# Nanobody design against a MIP18 family-like protein

The target is a MIP18 family-like domain-containing protein from Candidatus Bathyarchaeota.

Target sequence: MPAVPSELGELEKAVREAVGKLLDPETGLTFEEMGIIKDVKVQGRSVEVVYRPTSPFCPIALRLGLDIRRAVEAIEGVESVKVVCVEHMMADAINRVVNKERKGKR

Starting nanobody, numbered sequentially along the chain: QVQLVETGGGLVQPGGSLKLSCAASGSISSFDFLGWYRQAPGKQRELVATMIDDGKIFSEDSVKGRFTISRDNAKNTVYLQMNSLKPEDTAVYYCNAIRVGRRLEDYWGQGTQVTVSS

Every structure and binding outcome described here comes from computational prediction, not from measurement.

## The methionine loop and neighboring helices

The first mutant combines Phe58Val in CDR2 with Arg103Asp in CDR3 and is predicted to stabilize the complex. Phe58 rests against the target's loop residues Met89 and Met90, whereas the smaller valine reaches only Met89. Position 103 has no consistent partner before or after. The nanobody shifts, and Phe33 in its CDR1 gains the target's Met90, Ala93 and Ile94. In exchange, binder Asp106 loses its salt bridge to Arg63, and Asp32 and Ile52 lose some packing. The fuller burial of Phe33 may explain the gain, but neither edit can be credited alone. Both are carried forward in what becomes the working design.

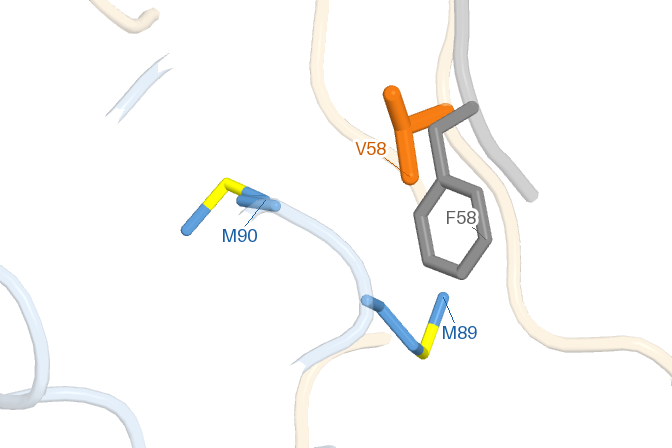
Phe58Val beside the target's Met89 and Met90, with the old binder laid onto the new pose, the old side chain gray, the new one orange and target residues blue. Dashes in these pictures mark polar contacts in a single prediction; only those that persist from model to model count as bonds in the text.

Val58Ile in CDR2 together with Val100Lys in CDR3 is computed to be strongly unfavorable. In the working design, Val58 touches the target's Met89, and Val100 lies against the helix residues Leu66 and Val97. The mutant cannot be placed reliably, so its contacts are unknown. A plausible cause is that lysine brings a charge to a nonpolar patch bordered by basic residues.

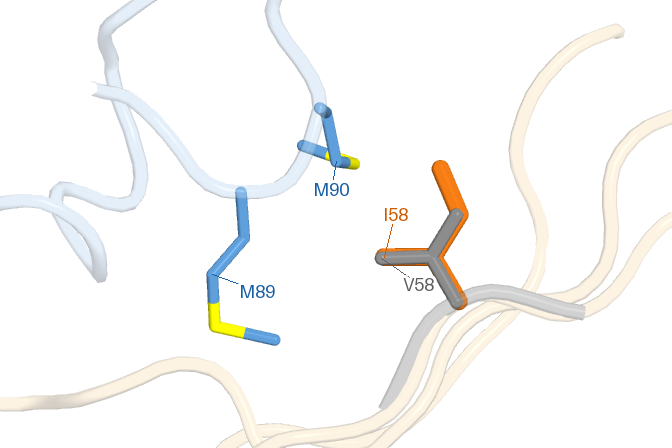
Val58Ile near the target's Met89 and Met90, overlaid on the earlier design's pose.

## CDR3 and the target's C-terminal region

Pairing Ser30Gly in CDR1 with Arg102Tyr in CDR3 leaves predicted stability about the same. Neither residue at position 30 holds onto the target. The binder's Arg102 only grazes the target's Lys103 and Gly104, while tyrosine lies against Lys105 and Arg106 and hydrogen-bonds to the latter. Contacts at the very end of a chain may be too mobile to count for much. Neither edit is kept.

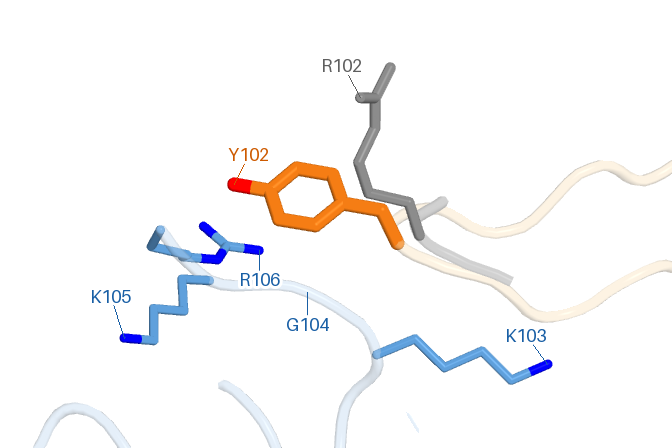
Arg102Tyr with target residues Lys103, Gly104, Lys105 and Arg106.

The mutant with Thr50Tyr in CDR2 and Val100Trp in CDR3 is predicted to destabilize the complex. Tyrosine gives up threonine's contact with the target's Met90, instead touching Ala93 and hydrogen-bonding to Arg96. Tryptophan keeps Leu66 but trades Val97 for the target's Arg69 and Arg102. The pose shifts and new salt bridges form, yet binder Phe33 leaves Ala93 and Ile94, and framework Glu46 leaves the target's Phe57. The two large rings seem to displace nonpolar packing that the added polar contacts cannot replace.

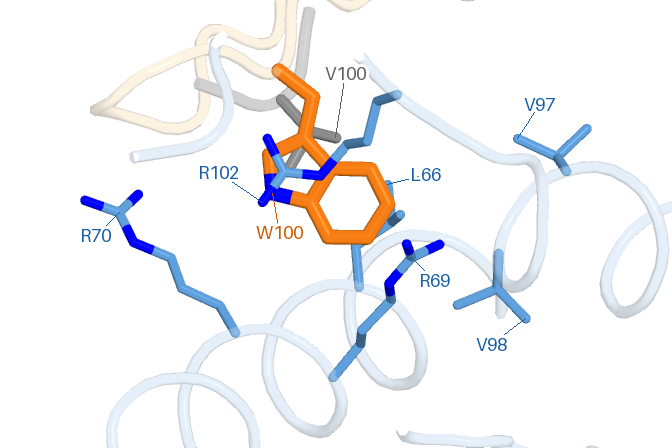
Val100Trp among the target's Leu66, Arg69, Arg70, Val97, Val98 and Arg102, with the old binder laid onto the new pose.

Two CDR3 edits, Arg102Gly and Glu105Arg, are together computed to be neutral. The glycine forms a backbone hydrogen bond with the target's own Arg102, and the new Arg105 brushes the target's Arg70, where glutamate had no steady partner. The nanobody adopts a different pose without any advantage, and the working design stands.

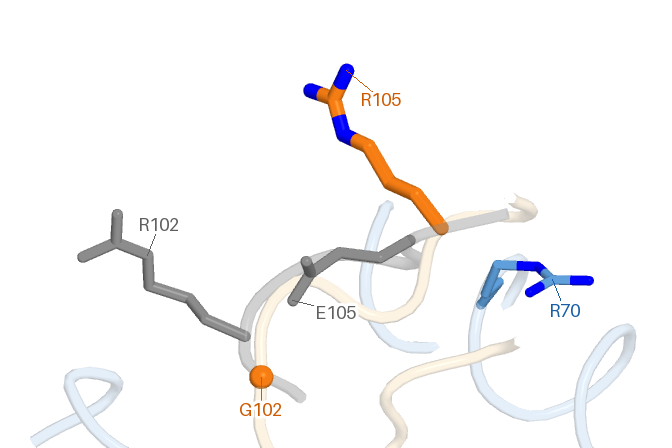
Arg102Gly and Glu105Arg with the target's Arg70, the old binder laid onto the new pose.

On its own, Val58Ile makes no appreciable difference to predicted stability and is not retained. The longer side chain reaches the target's Met90 as well as Met89, while binder Phe33 loses Ile94 and Val100 loses Leu66. Because isoleucine is tolerated here, Val100Lys is the likelier cause of the earlier loss when the two were combined.

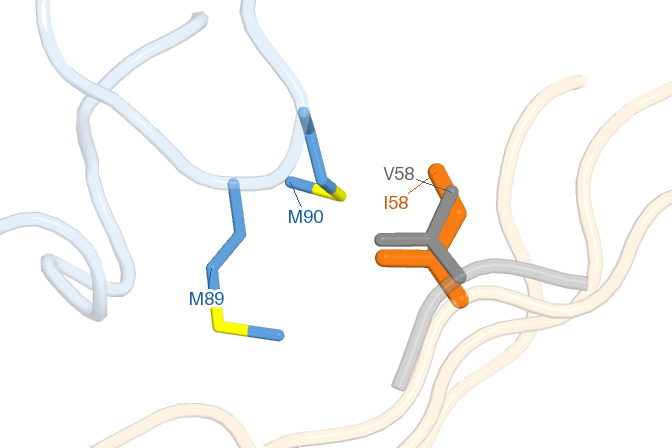
Val58Ile next to the target's Met89 and Met90.

Arg102Trp in CDR3 is also computed to be neutral. Tryptophan settles against the target's Lys103 and Gly104, which arginine hardly reached, but binder Glu60 loses Met89 and Val100 loses Leu66. Arginine stays, and the acceptance of tyrosine, glycine and tryptophan suggests that this position contributes little.

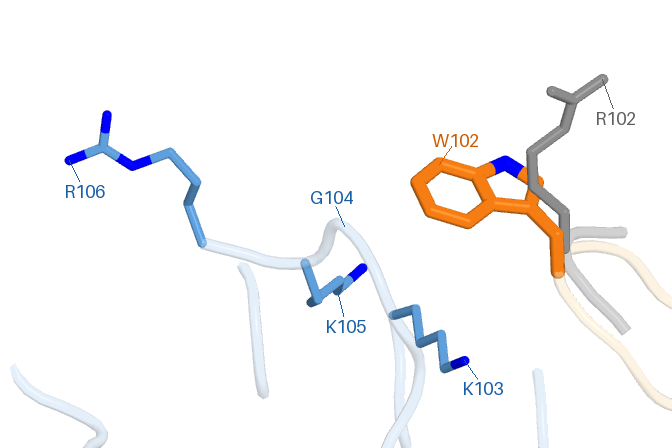
Arg102Trp alongside the target's Lys103, Gly104, Lys105 and Arg106.

## CDR1 and CDR2 against the helical face

With Asp53Tyr in CDR2, the complex is predicted to be about as stable as before. The aspartate's salt bridge with the target's Arg96 gives way to ring packing on the same residue. Binder Asp54 takes over the salt bridge and Asp103 pairs with the target's Arg70, though Lys56 comes near the like-charged Arg96 and Phe33 loses Ile94. The neighboring aspartates appear able to substitute for each other. Asp53 remains.

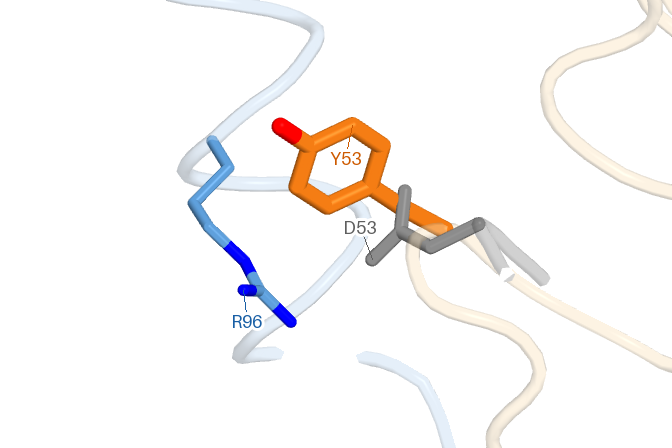
Asp53Tyr beside the target's Arg96.

Phe33Tyr in CDR1 plus Gly101Asp in CDR3 is computed to be neither favorable nor unfavorable. Phe33 sits among the target's Leu62, Met90, Ala93, Ile94 and Val97, but in the mutant's different pose, tyrosine meets Leu62, Arg63 and Leu66. Asp101, replacing a glycine with no steady contact, leans on the target's Lys100 and forms a backbone-to-backbone hydrogen bond with Lys103. One arrangement apparently substitutes for another, and neither edit is adopted.

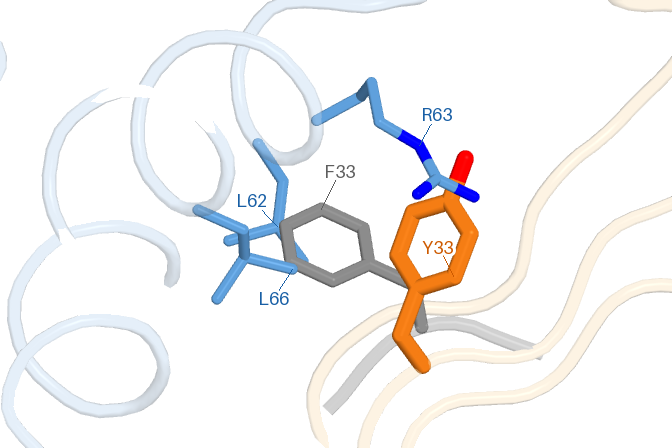
Phe33Tyr with the target's Leu62, Arg63 and Leu66, the old binder laid onto the new pose.

The CDR2 pair Thr50Lys and Ile52Thr is computed to be unfavorable. Lysine still touches the target's Met90, and Thr52 adds Met90 to the Ala93 contact that isoleucine made. Binder Asp53 gains Val97 and Asp54 forms a salt bridge with Arg96, but three contacts disappear: Phe33 with Ile94, Glu46 with Phe57, and Val58 with Met89. A long, charged residue beside methionine may disturb this packing, although this mutant cannot separate the two edits.

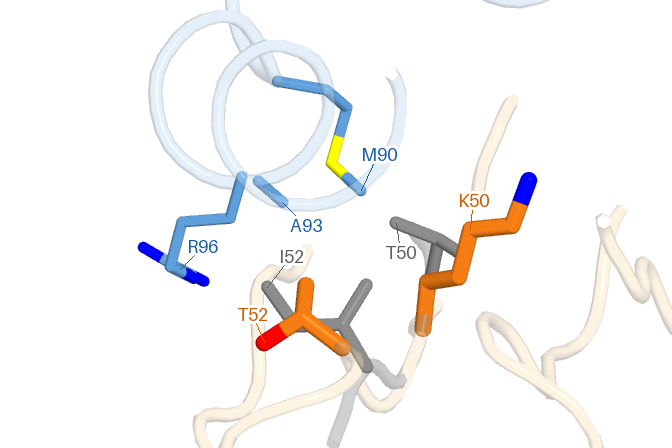
Ile52Thr and Thr50Lys near the target's Met90, Ala93 and Arg96.

Combining Phe33Glu in CDR1 with Ile52Arg in CDR2 is predicted to destabilize the complex severely. No dependable pose emerges. Glutamate replaces the ring in the middle of the target's nonpolar patch, and arginine replaces the side chain resting on Ala93, close to the positive Arg96. Either charge could be costly to bury.

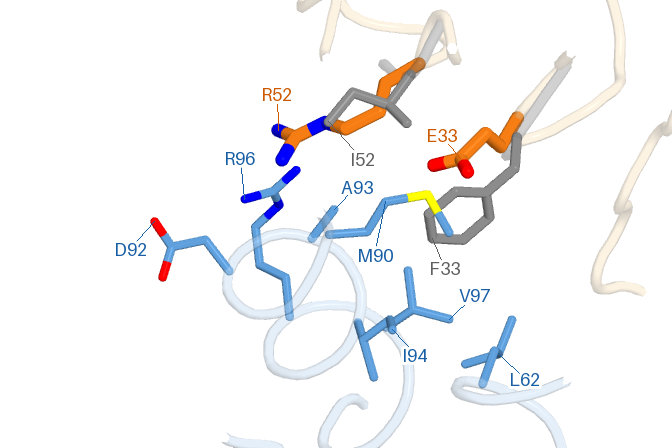
Phe33Glu and Ile52Arg with the target's Leu62, Met90, Asp92, Ala93, Ile94, Arg96 and Val97, overlaid on the earlier design's pose.

## CDR3 around Leu62 and Leu66

Thr50Leu in CDR2 with Leu104Ile in CDR3 is computed to be unfavorable. The mutant's placement is too uncertain to assign contacts. In the working design, Thr50 meets the target's Met90, and Leu104 lies along Arg63 and Leu66 in a helix. Neither edit adds charge, so side-chain shape or the loss of threonine's hydroxyl may be responsible.

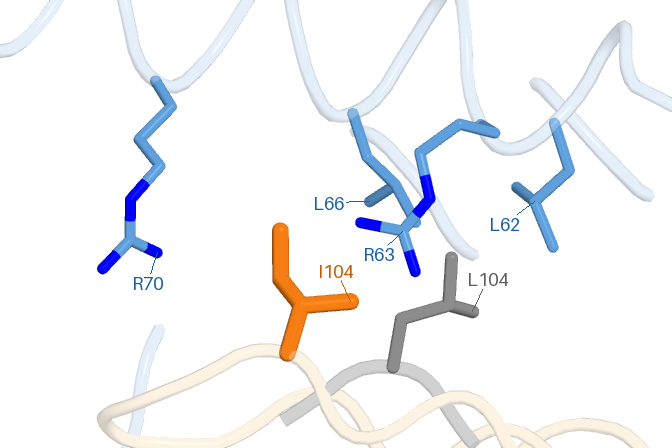
Leu104Ile near the target's Leu62, Arg63, Leu66 and Arg70.

A mutant carrying Val100Thr and Leu104Ile, both in CDR3, is predicted to destabilize the complex. Threonine keeps the target's Val97 but loses Leu66, and isoleucine keeps Leu66 but loses Arg63. Binder Ile98 gains Leu62, while Glu60 leaves Met89. Threonine is more polar than valine and isoleucine branches closer to the backbone than leucine, so both may cover this helix less well.

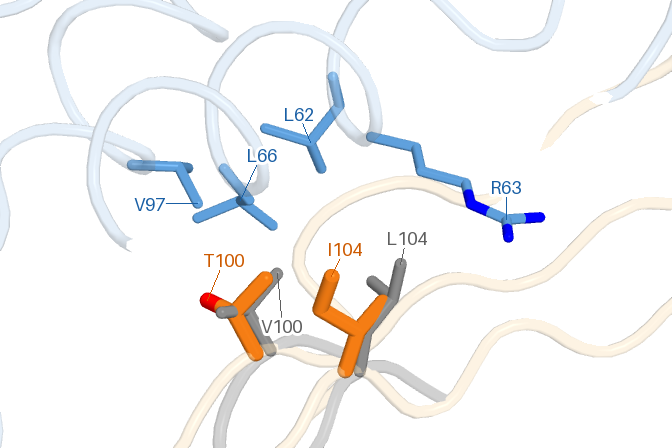
Val100Thr and Leu104Ile with the target's Leu62, Arg63, Leu66 and Val97.

The single CDR3 edit Ile98Thr is computed to be strongly favorable and joins the working design. Both side chains only skim the target's Leu62, and the one new contact is between binder Leu104 and Leu62. The smaller residue may let the loop settle more comfortably, but the contacts do not explain a gain this large.

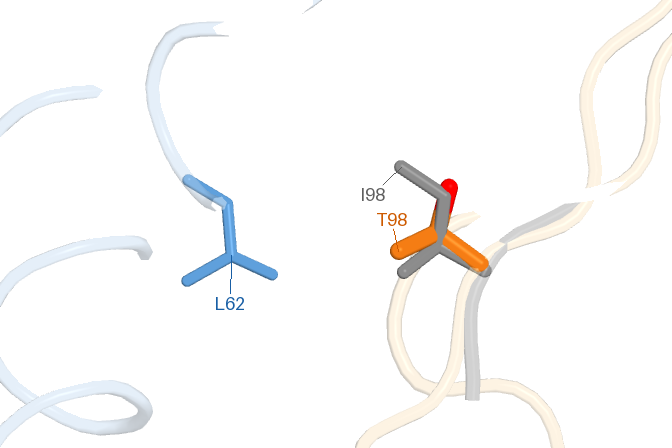
Ile98Thr beside the target's Leu62.

## CDR2 from Met89 to Arg96

Thr50Phe and Ser59Met, both in CDR2, are together predicted to destabilize the complex. Phenylalanine retains the contact with the target's Met90, and methionine, like serine, scarcely reaches Met89. Framework Leu47, however, loses its backbone-to-backbone hydrogen bond with the target's Phe57. Extra bulk may hold the framework away from that loop.

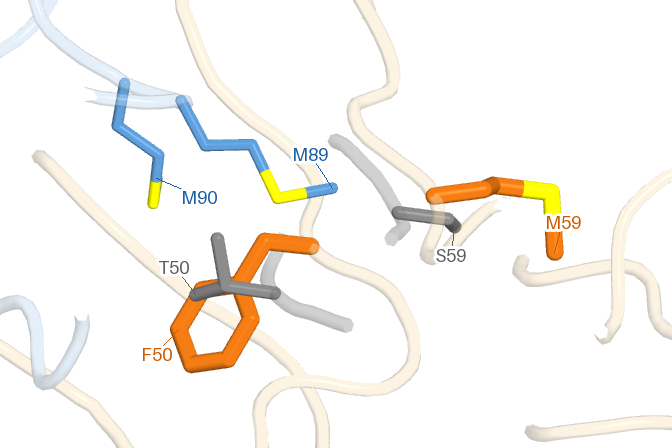
Thr50Phe and Ser59Met near the target's Met89 and Met90.

Made alone, Ile52Thr is predicted to stabilize the complex and is carried forward. Threonine preserves the contact with the target's Ala93. Binder Asp53 now touches Val97, and Asp54 both packs against Arg96 and forms a salt bridge with it, although Leu104 loses Leu62. A smaller side chain probably lets the acidic part of CDR2 approach the helix. The result also casts suspicion on Thr50Lys in the earlier pairing, though that mutant lacked Ile98Thr.

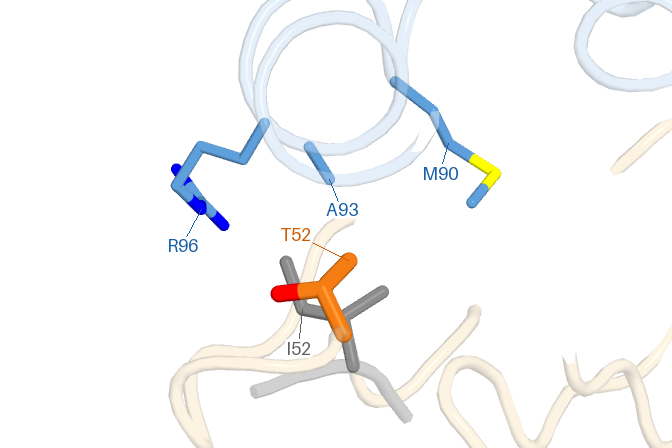
Ile52Thr with the target's Met90, Ala93 and Arg96.

Asp54Tyr in CDR2 with Leu104Ala in CDR3 is computed to be highly unfavorable. Tyrosine lies against the target's Arg96 but cannot form a salt bridge. Alanine only just reaches Leu66 and Arg70, where leucine covered Arg63 and Leu66. Binder Asp53 also loses its Arg96 salt bridge and its Val97 contact, and Thr52 leaves Ala93. Two parts of the interface loosen at once, so the cost cannot be assigned to either edit.

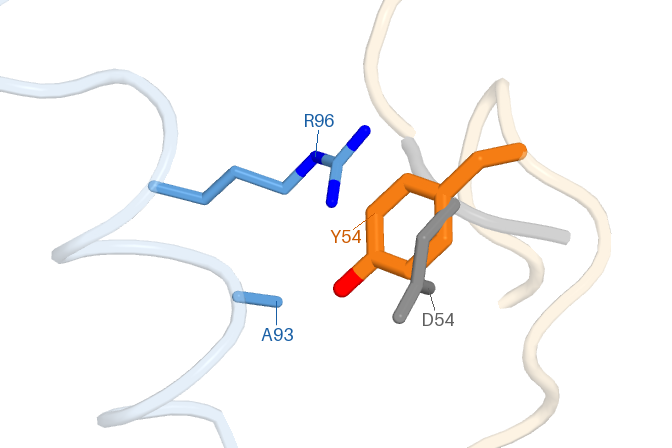
Asp54Tyr beside the target's Ala93 and Arg96.

## The interface as a whole

The best design carries Ile52Thr, Phe58Val, Ile98Thr and Arg103Asp. It is predicted to form a far more stable complex than the starting nanobody, with moderate confidence in the modelled interface.

Final sequence: QVQLVETGGGLVQPGGSLKLSCAASGSISSFDFLGWYRQAPGKQRELVATMTDDGKIVSEDSVKGRFTISRDNAKNTVYLQMNSLKPEDTAVYYCNATRVGRDLEDYWGQGTQVTVSS

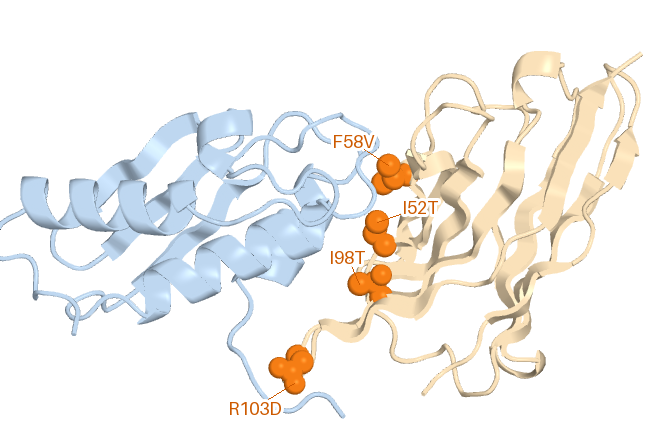
The final complex, with the target pale blue, the binder pale orange and side chains that differ from the start shown as orange spheres.

The predictions favor close nonpolar coverage of the target's helices and methionine loop. In the binder, an aromatic Phe33 spans Leu62, Met90, Ala93, Ile94 and Val97, while aliphatic Val100 and Leu104 cover Leu66 and its surroundings. Valine or isoleucine suits position 58, against Met89. Framework residues Tyr37, Glu46, Leu47, Glu60 and Trp108 meet the target's loops at Phe57, Pro59 and the methionines.

Small side chains are favored at binder positions 50, 52 and 98, with threonine at each. Around the nonpolar patch, the modelled interface uses acids: Asp53 and Asp54 pair with the target's Arg96, and Asp32 with its Lys100. Extra contacts from binder position 102 to the target's tail bring no predicted benefit.

The predictions argue against charges at binder positions 33, 52 and 100, larger residues at 50, bulky or polar replacements for Val100, shortening or reshaping Leu104, and losing both salt bridges to Arg96. These cautions all come from paired edits, so they are less certain than the computed gains from threonine at 52 and 98, each of which is tested alone.